Q: Which surface of the target does the binder cover? These are the starting sequences.

Target, the transcriptional regulator MraZ from Gammaproteobacteria: MFRGATAINMDAKGRIAIPAKYRSRFHDACANQIVVTIDLFDPCLLLFPLPQWEQLETTLDTFSNTDPNQRRIKRMLLGHASEHEIDGNGRILLPPVLREYAHLEKEVLLAGQGKTFQIWNENNWHKKIEDDVAALGEGPLDTENLPDLAF

Binder, a 77-residue minibinder: GNEDLIEQLLAKLSNGPDFDPAILSIVFLLFIGVVIGEDDDSEDARRLRRRYRALFDRDPDEFMRVARETLERLRAQ

A model of the two together, with the target as the first chain:
């Protein structure tokens, strides 16, 4: 179980180091084999141990090749997928296109999501958390207005 | 169709201990395509997308309940 947020640095070449507390888990869970792709909503990346990626891939394989929405989702997740092996120093190299998507700079935040991680620009992470806290304070009013289009 | 796929994915999310946030995000995108349409750029459509997204972000379980209920109503038509 991966939980909590860890601030890390990306070097000038685009490498990030997996925090030491997770390295044996990656070795044991996936032989250091991972996949990184884009998040569908937020300006962040998703990092999957290979077995978790393969579970998602199996689901995506059931998608229609003729439905535009299903094709777009497959293109976004599979088309940005980048396979990596965590090296002997615990590092991975993020491709430039992924760094650009997530607006990654020197200050990066690795947020645990159970069996996967998100990779964020650290400032964007803090902004997202502030927005989430504000939303919790608003209550359920928007839920009551959602059925308007269903009529 | 997408309605059937959404229901299959919602069942996966409800029955499994290994909740996958990527699957939930896929459900959201497919659902928006069904109820709003991906080509509708009207101000009303943009506003409704933001309201669904706020629900999704704030309360994913309530989003899933609303999505299932909405699809049931659309099928009854």
């Amino acid at each position: 179980m991966f939980r909590g947020a860890t601030a890390i640095n990306m070097d000038a070449k685009g490498r990030i180091a997996i925090p030491a507390k997770y390295r044996s888990r990656f070795h044991d869970a996936c032989a250091n084999q991972i996949v990184v792709t884009i998040d569908l909503f937020d300006p962040c990346l998703l990092l999957f141990p290979l077995p978790q990626w393969e579970q998602l891939e199996t689901t995506l394989d059931t998608f229609s090749n003729t439905d535009p929405n299903q094709r777009r989702i497959k293109r976004m997740l599979l088309g940005h997928a980048s396979e990596h092996e965590i090296d002997g120093n615990g590092r991975i190299l993020l491709p430039p296109v992924l760094r650009e998507y997530a607006h990654l700079e020197k200050e990066v935040l690795l947020a645990g999501q159970g069996k996967t991680f998100q990779i964020w620009n650290e400032n964007n992470w803090h902004k997202k958390i502030e927005d989430d806290v504000a939303a919790l304070g608003e209550g359920p009013l928007d839920t009551e207005n959602l059925p308007d289009l269903a009529f | 169709g997408n309605e059937d796929l959404i229901e299959q994915l919602l069942a996966k999310l409800s029955n499994g201990p290994d909740f996958d946030p990527a699957i939930l995000s896929i459900v959201f995108l497919l659902f928006i395509g069904v109820v709003i349409g991906e080509d509708d750029d009207s101000e009303d459509a943009r506003r409704l997308r933001r309201r669904y997204r706020a629900l999704f972000d704030r309360d994913p379980d309530e989003f899933m309940r609303v999505a299932r209920e909405t699809l049931e109503r659309l099928r009854a038509q």

A: It covers a largely hydrophobic surface formed by the target's L40 and F41 loop, helical residues L56, I73 and L77, nearby F63, and leucines toward the C-terminus, with polar and charged groups around the rim. The binder's helix 2 lies across the middle, flanked by helices 1 and 3. All structures and binding outcomes here come from computation, not experiment.

Q: The first step makes the binder substitutions L5->A, L29->F and L48->R, in helices 1, 2 and 3. What happens?

A: Predicted affinity is lower. Alanine is too short to keep the contact L5 makes with the target's F63. F29 gives up the target's L40 for R72 and I73, and the binder settles into a different position. Lost hydrophobic contact may explain the drop, but no single substitution can be blamed. The start remains the working design.

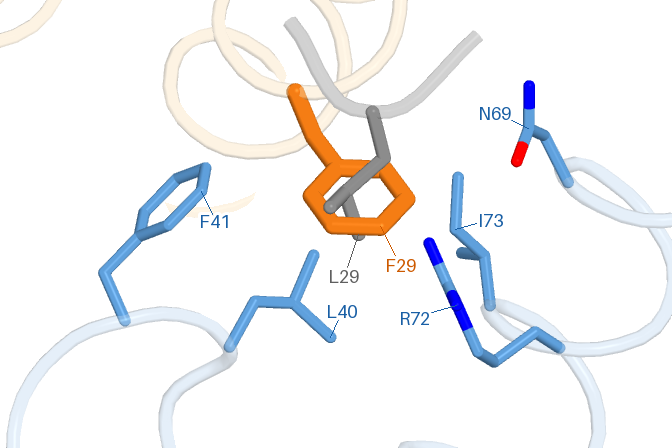
L29->F near the target's L40, F41, R72 and I73, with the old side chain gray, the new one orange and target residues blue. Each close-up shows one of several predicted models, with close polar atoms joined by dashes; some don't hold up in repeat predictions, and the text doesn't count them.

Q: What about N2->V, S25->I and L55->S?

A: Predicted affinity is much lower, and the variant cannot be placed reliably, so its contacts are unknown. Valine lacks the polar group with which N2 hydrogen-bonds to the target's D67 and Q70, which is one possible cause. The working design stays.

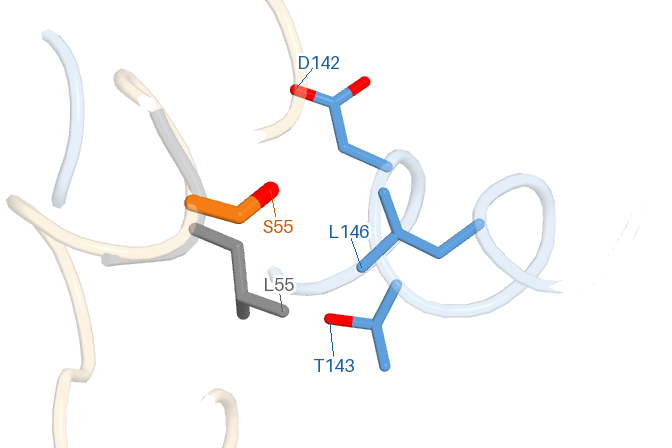
L55->S near the target's D142, T143 and L146, with the variant laid onto the earlier design's pose.

Q: And A22->I, R53->P, L55->Q and E62->Y?

A: These give lower predicted affinity, again with an uncertain placement, and are dropped. Proline cannot reproduce the salt bridge from R53 to the target's D42 and may disrupt helix 3. Whether isoleucine fits where A22 meets the target's L56 stays unresolved.

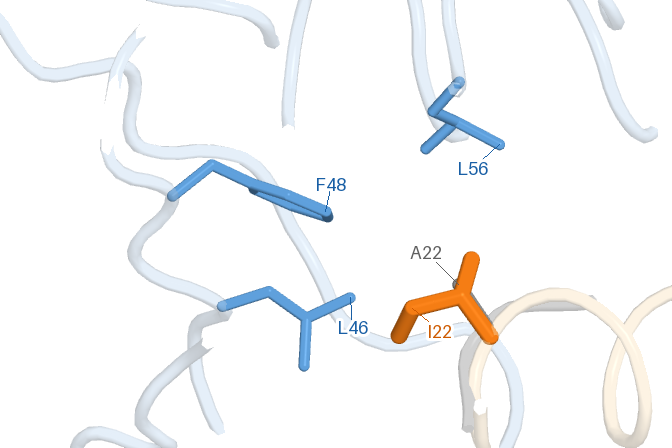
A22->I beside the target's L46, F48 and L56.

Q: What follows from N2->S, S25->K and L74->V?

A: Predicted affinity is higher, and this becomes the working design. S2 preserves the hydrogen bonds to the target's D67 and Q70. In helix 2, K25 still lies against the target's F41 and adds a salt bridge to D39. Lysine suits such a spot, with a hydrocarbon stem for the ring and a positive tip for the acid. That plausibly helps, since V74 makes no lasting contact, though no step isolates it.

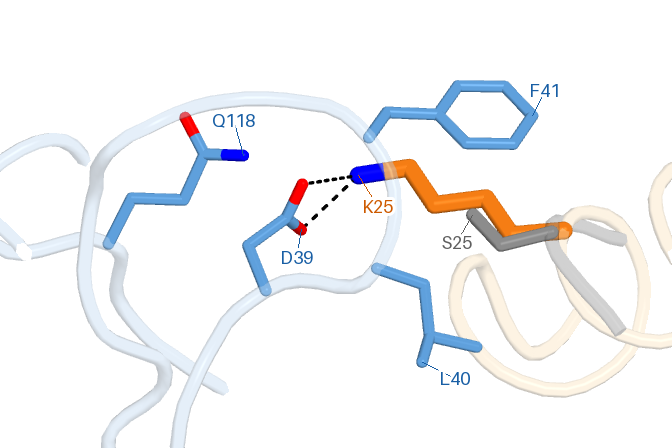
S25->K with the target's D39, L40, F41 and Q118.

Q: How do Q8->R, A22->V and L48->Q fare?

A: They yield higher predicted affinity and are carried forward. Where alanine meets the target's L56, V22 also reaches F48, so a slightly larger nonpolar group seems to fill the space better. Position 8 stays clear of the target and Q48 gives up a contact with the target's L149, leaving valine the likeliest contributor.

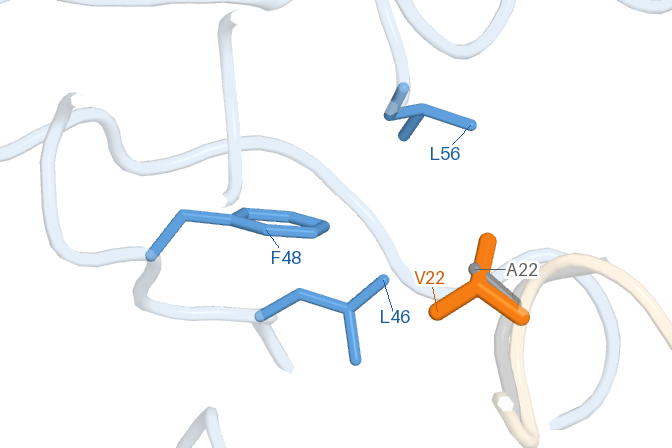
A22->V beside the target's L46, F48 and L56.

Q: What do L5->T, F28->I and L30->T do?

A: Predicted affinity is far lower, with no dependable model of the complex. In the working design, which is retained, L5 rests against the target's F63 and Q70, F28 against F41, and L30 against N69, Q70 and I73. All the replacements are smaller and branch near the backbone, which could cost both reach and helix stability.

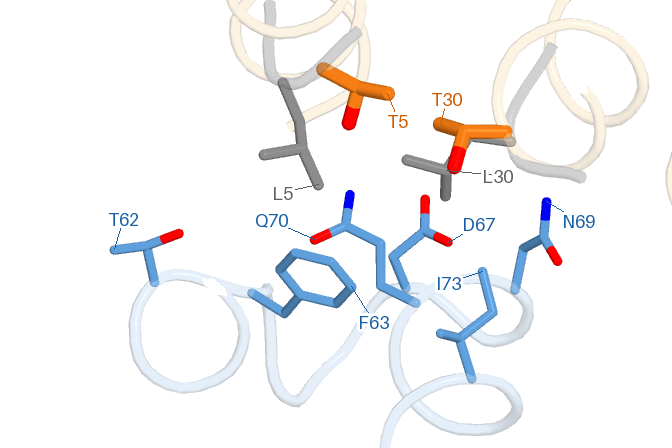
L5->T and L30->T near the target's F63, N69, Q70 and I73, with the variant laid onto the earlier design's pose.

Q: Suppose the step is S2->D, K25->S and T70->A?

A: The result is much lower predicted affinity, so none is kept. D2 hydrogen-bonds to the target's N69 and Q70 but puts a negative charge beside D67. Returning to S25 removes the salt bridge to the target's D39. Both charge changes probably hurt, and a new contact between A70 and the target's F151 does not compensate.

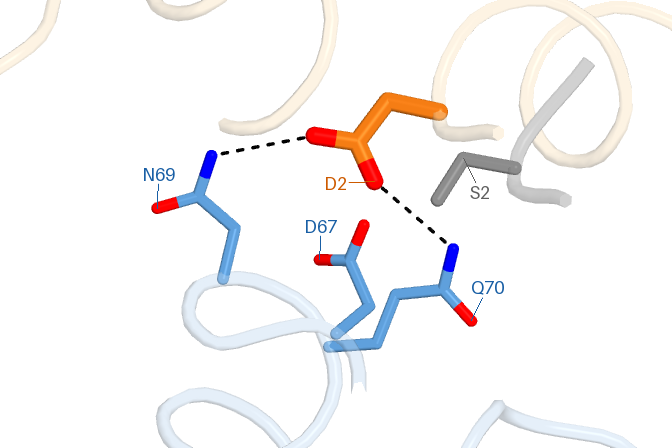
S2->D near the target's D67, N69 and Q70.

Q: What about S2->K, R53->Y and L55->E?

A: Predicted affinity is far lower, and the working design stands. Locally the changes look reasonable: K2 trades serine's hydrogen bonds for a salt bridge to the target's D67, and Y53 stays against F41 while hydrogen-bonding to K128. E55 has no regular partner. However, the binder moves, bringing its E38 near the target's D67 and its D57 near D132. That repulsion may outweigh the new pairings.

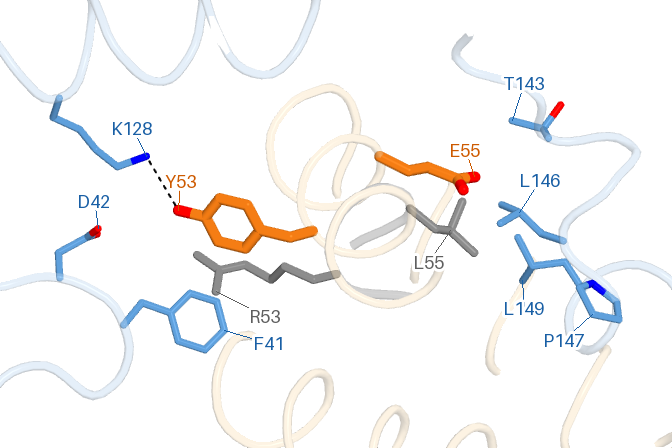
R53->Y and L55->E with the target's F41, D42, K128 and L146.

Q: And S2->N, D18->F and R53->L?

A: Predicted affinity is lower, so they are set aside. N2 has the same partners as serine. In the loop before helix 2, F18 touches the target's K115 but cannot form aspartate's salt bridge. L53 keeps its contact with the target's F41. The lost charge pair may matter, as may the vanished hydrogen bond from the binder's K12 to the target's T59.

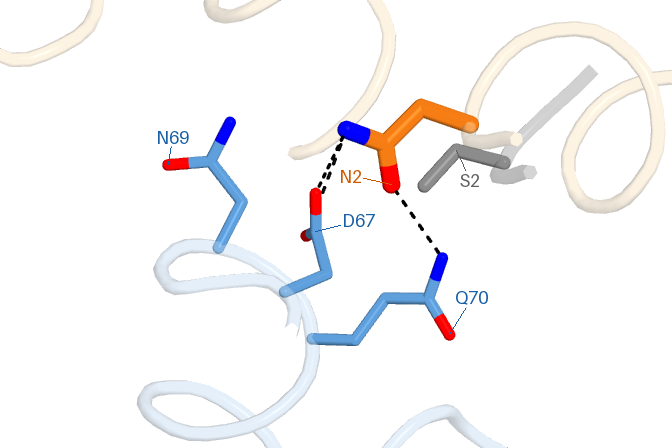
S2->N near the target's D67, N69 and Q70.

Q: What comes of K12->Q, I23->L and R51->E?

A: Predicted affinity is essentially unchanged, and the working design stays. Q12 only grazes the target's T59, and position 23 is marginal with either side chain. In helix 3, E51 loses arginine's contacts with the target's L146 and L149, while the binder's V22 picks up L46. The lost contacts appear either dispensable or offset.

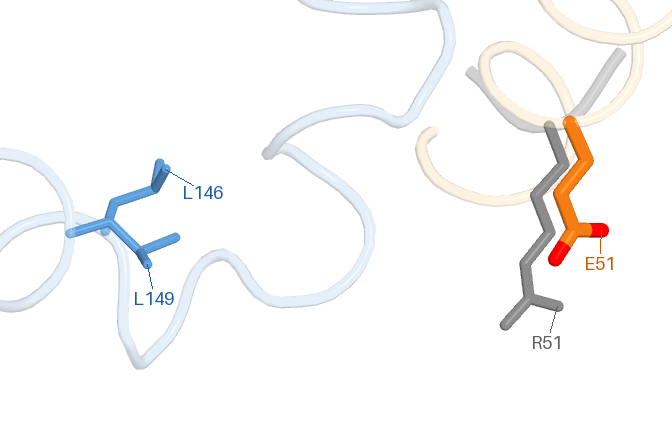
R51->E beside the target's L146 and L149.

Q: How about D18->E, I23->L and R73->Q?

A: Predicted affinity stays about level, and nothing is adopted. The longer E18 preserves the salt bridge to the target's K115, while L23 and Q73 merely brush T59 and F151 respectively. Conserved charge and mild changes at the periphery fit that result.

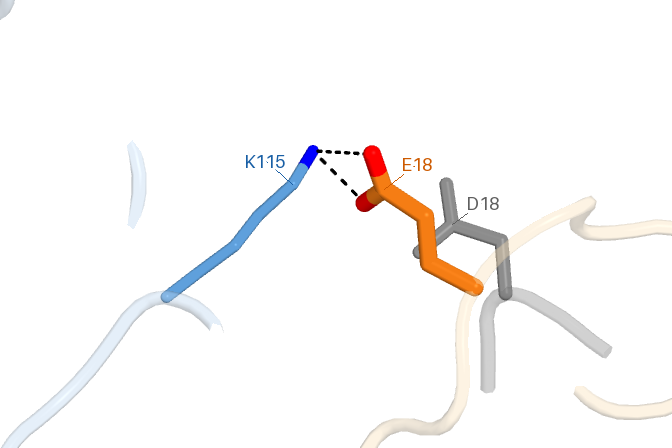
D18->E with the target's K115.

Q: What happens with I23->T, L30->I and R51->F?

A: Lower predicted affinity leaves the working design in place. T23 falls out of contact, and I30 keeps the target's I73 but loses N69 and Q70. F51 finds nonpolar partners in the target's L141, L146 and P147, yet that is not enough. Leucine's shape at position 30 may matter, beyond its being hydrophobic.

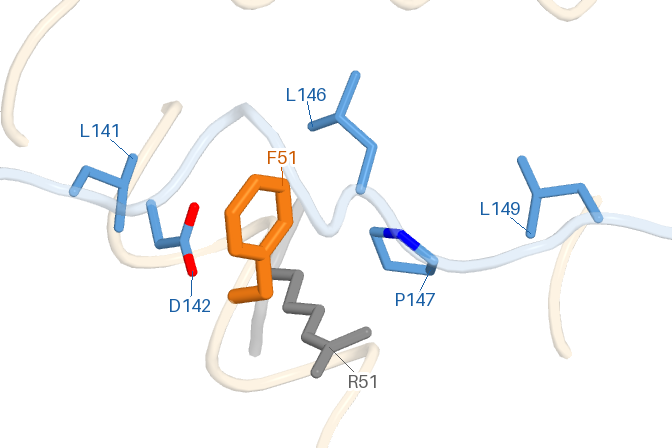
R51->F among the target's L141, L146, P147 and L149.

Q: And with F28->M, L30->N, R51->F and R58->S?

A: Predicted affinity is lower, and these are discarded. M28 leaves the target's F41, and N30 swaps leucine's broad contact for a hydrogen bond to N69. The binder repositions, with F51 now against the target's L136, G139 and P140, S58 skimming L136, and S2 losing its hydrogen bonds. A loosened hold by helix 2 is a plausible cause.

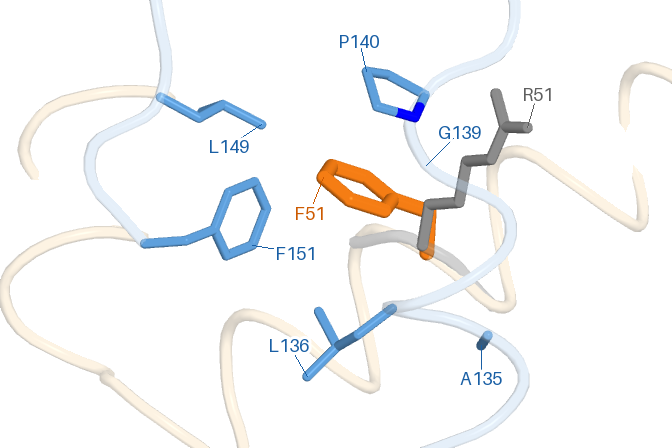
R51->F near the target's L136, G139 and P140, with the old binder laid onto the new pose.

Q: What is the effect of G1->S, V22->K and Y52->L?

A: Predicted affinity is much lower, so the working design holds. K22 still meets the target's F48 and hydrogen-bonds to T116, but loses L56. Putting a charge into this nonpolar site is the likeliest cost, since S1 only brushes the target and L52 gains a contact with L146.

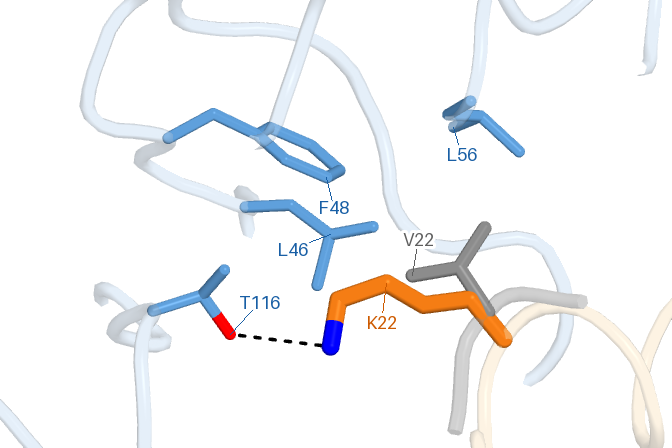
V22->K with the target's L46, F48, L56 and T116.

Q: What about I26->T, E38->R and R53->Q?

A: They bring lower predicted affinity and are not kept. I26, in helix 2, nestles among the target's F63, I73 and L77, and the smaller, more polar threonine loses L77. In the following loop, R38 replaces a salt bridge to the target's R72 with repulsion. Q53 hardly reaches the target's F41. Any of these could contribute.

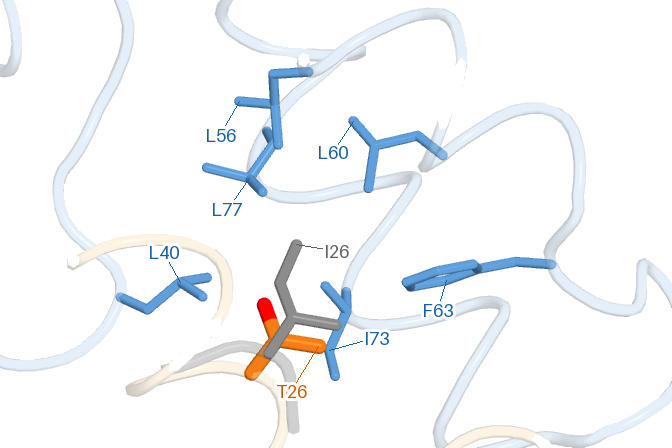
I26->T among the target's F63, I73 and L77.

Q: How do F19->I, F28->H, R51->E and F56->H turn out?

A: Predicted affinity is higher, making this the working design. H28 and H56 both keep a flat ring against the target's F41, though a more polar one. E51 lies against the target's L141 instead of L146 and L149, and position 19 stays out of contact. The binder's K25 adds the target's L40, while its D18 loses the K115 salt bridge. These contacts do not clearly explain the gain, and R51->E also appears in an earlier neutral step.

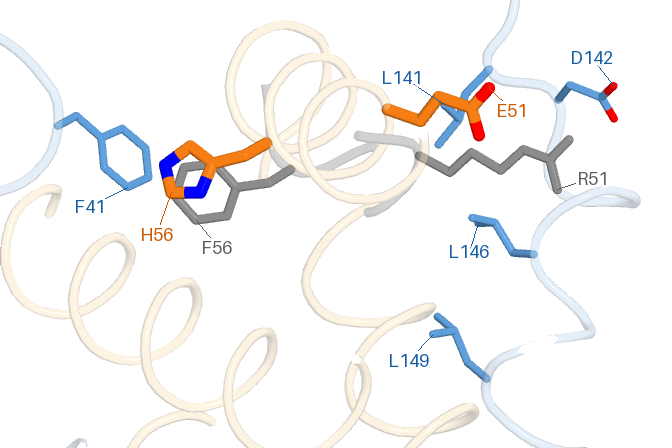
R51->E and F56->H with the target's F41, L141, L146 and L149.

Q: And L5->M, E38->W, R47->H and E51->I?

A: Predicted affinity is far lower, and none carries forward. M5 keeps leucine's partners, H47 is out of contact, and I51 moves from the target's L141 to L146. W38 lies against the target's N69 and R72 and hydrogen-bonds to N69, but cannot form a salt bridge. That loss, together with a shift in the binder's position, may account for the drop.

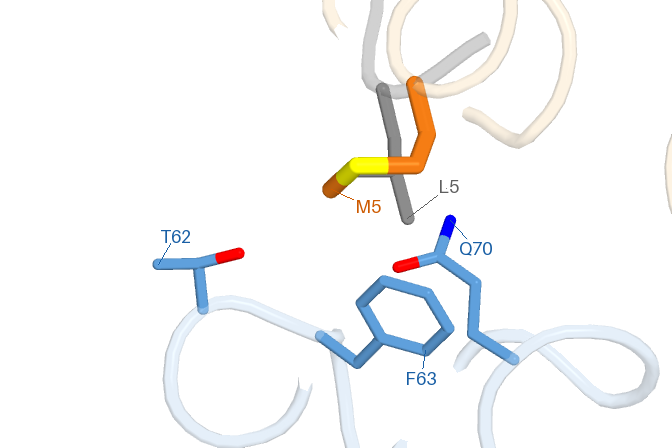
L5->M beside the target's T62, F63 and Q70.

Q: Which design is best overall?

A: The one combining N2->S, Q8->R, F19->I, A22->V, S25->K, F28->H, L48->Q, R51->E, F56->H and L74->V. Its predicted affinity is much higher than the start's, and its interface is modelled with confidence.

Its sequence is: GSEDLIERLLAKLSNGPDIDPVILKIVHLLFIGVVIGEDDDSEDARRQRREYRALHDRDPDEFMRVARETLERVRAQ

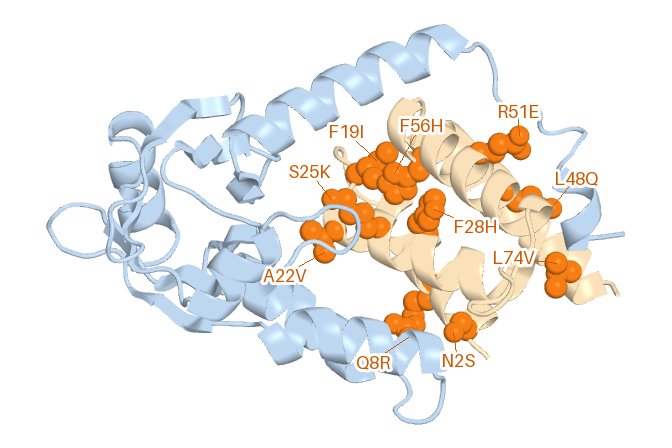
The final complex, with the target pale blue, the binder pale orange and side chains that differ from the start as orange spheres.

Q: What does this target want from a binder?

A: Substitutions come in groups, so the lessons for each position are inferences. The predictions favor a hydrophobic face on helix 2: valine at 22 for the target's F48 and L56, isoleucine at 26 for F63, I73 and L77, and leucines at 29 and 30 for I73 and its surroundings. Leucine at 5 supports this from helix 1. Around the target's F41, they favor rings at binder positions 28 and 56, where histidine serves, and arginine at 53, which can also pair with D42.

At the rim, they favor lysine at 25 for the target's D39, glutamate at 38 for R72, and a small, neutral hydrogen-bonding residue at 2 for D67 and Q70. They disfavor a charge at 2 or 22, shorter or more polar side chains at 5, 26 and 30, and loss of the acid at 38. A new contact alone is no guarantee of higher predicted affinity, especially when the binder moves as it forms.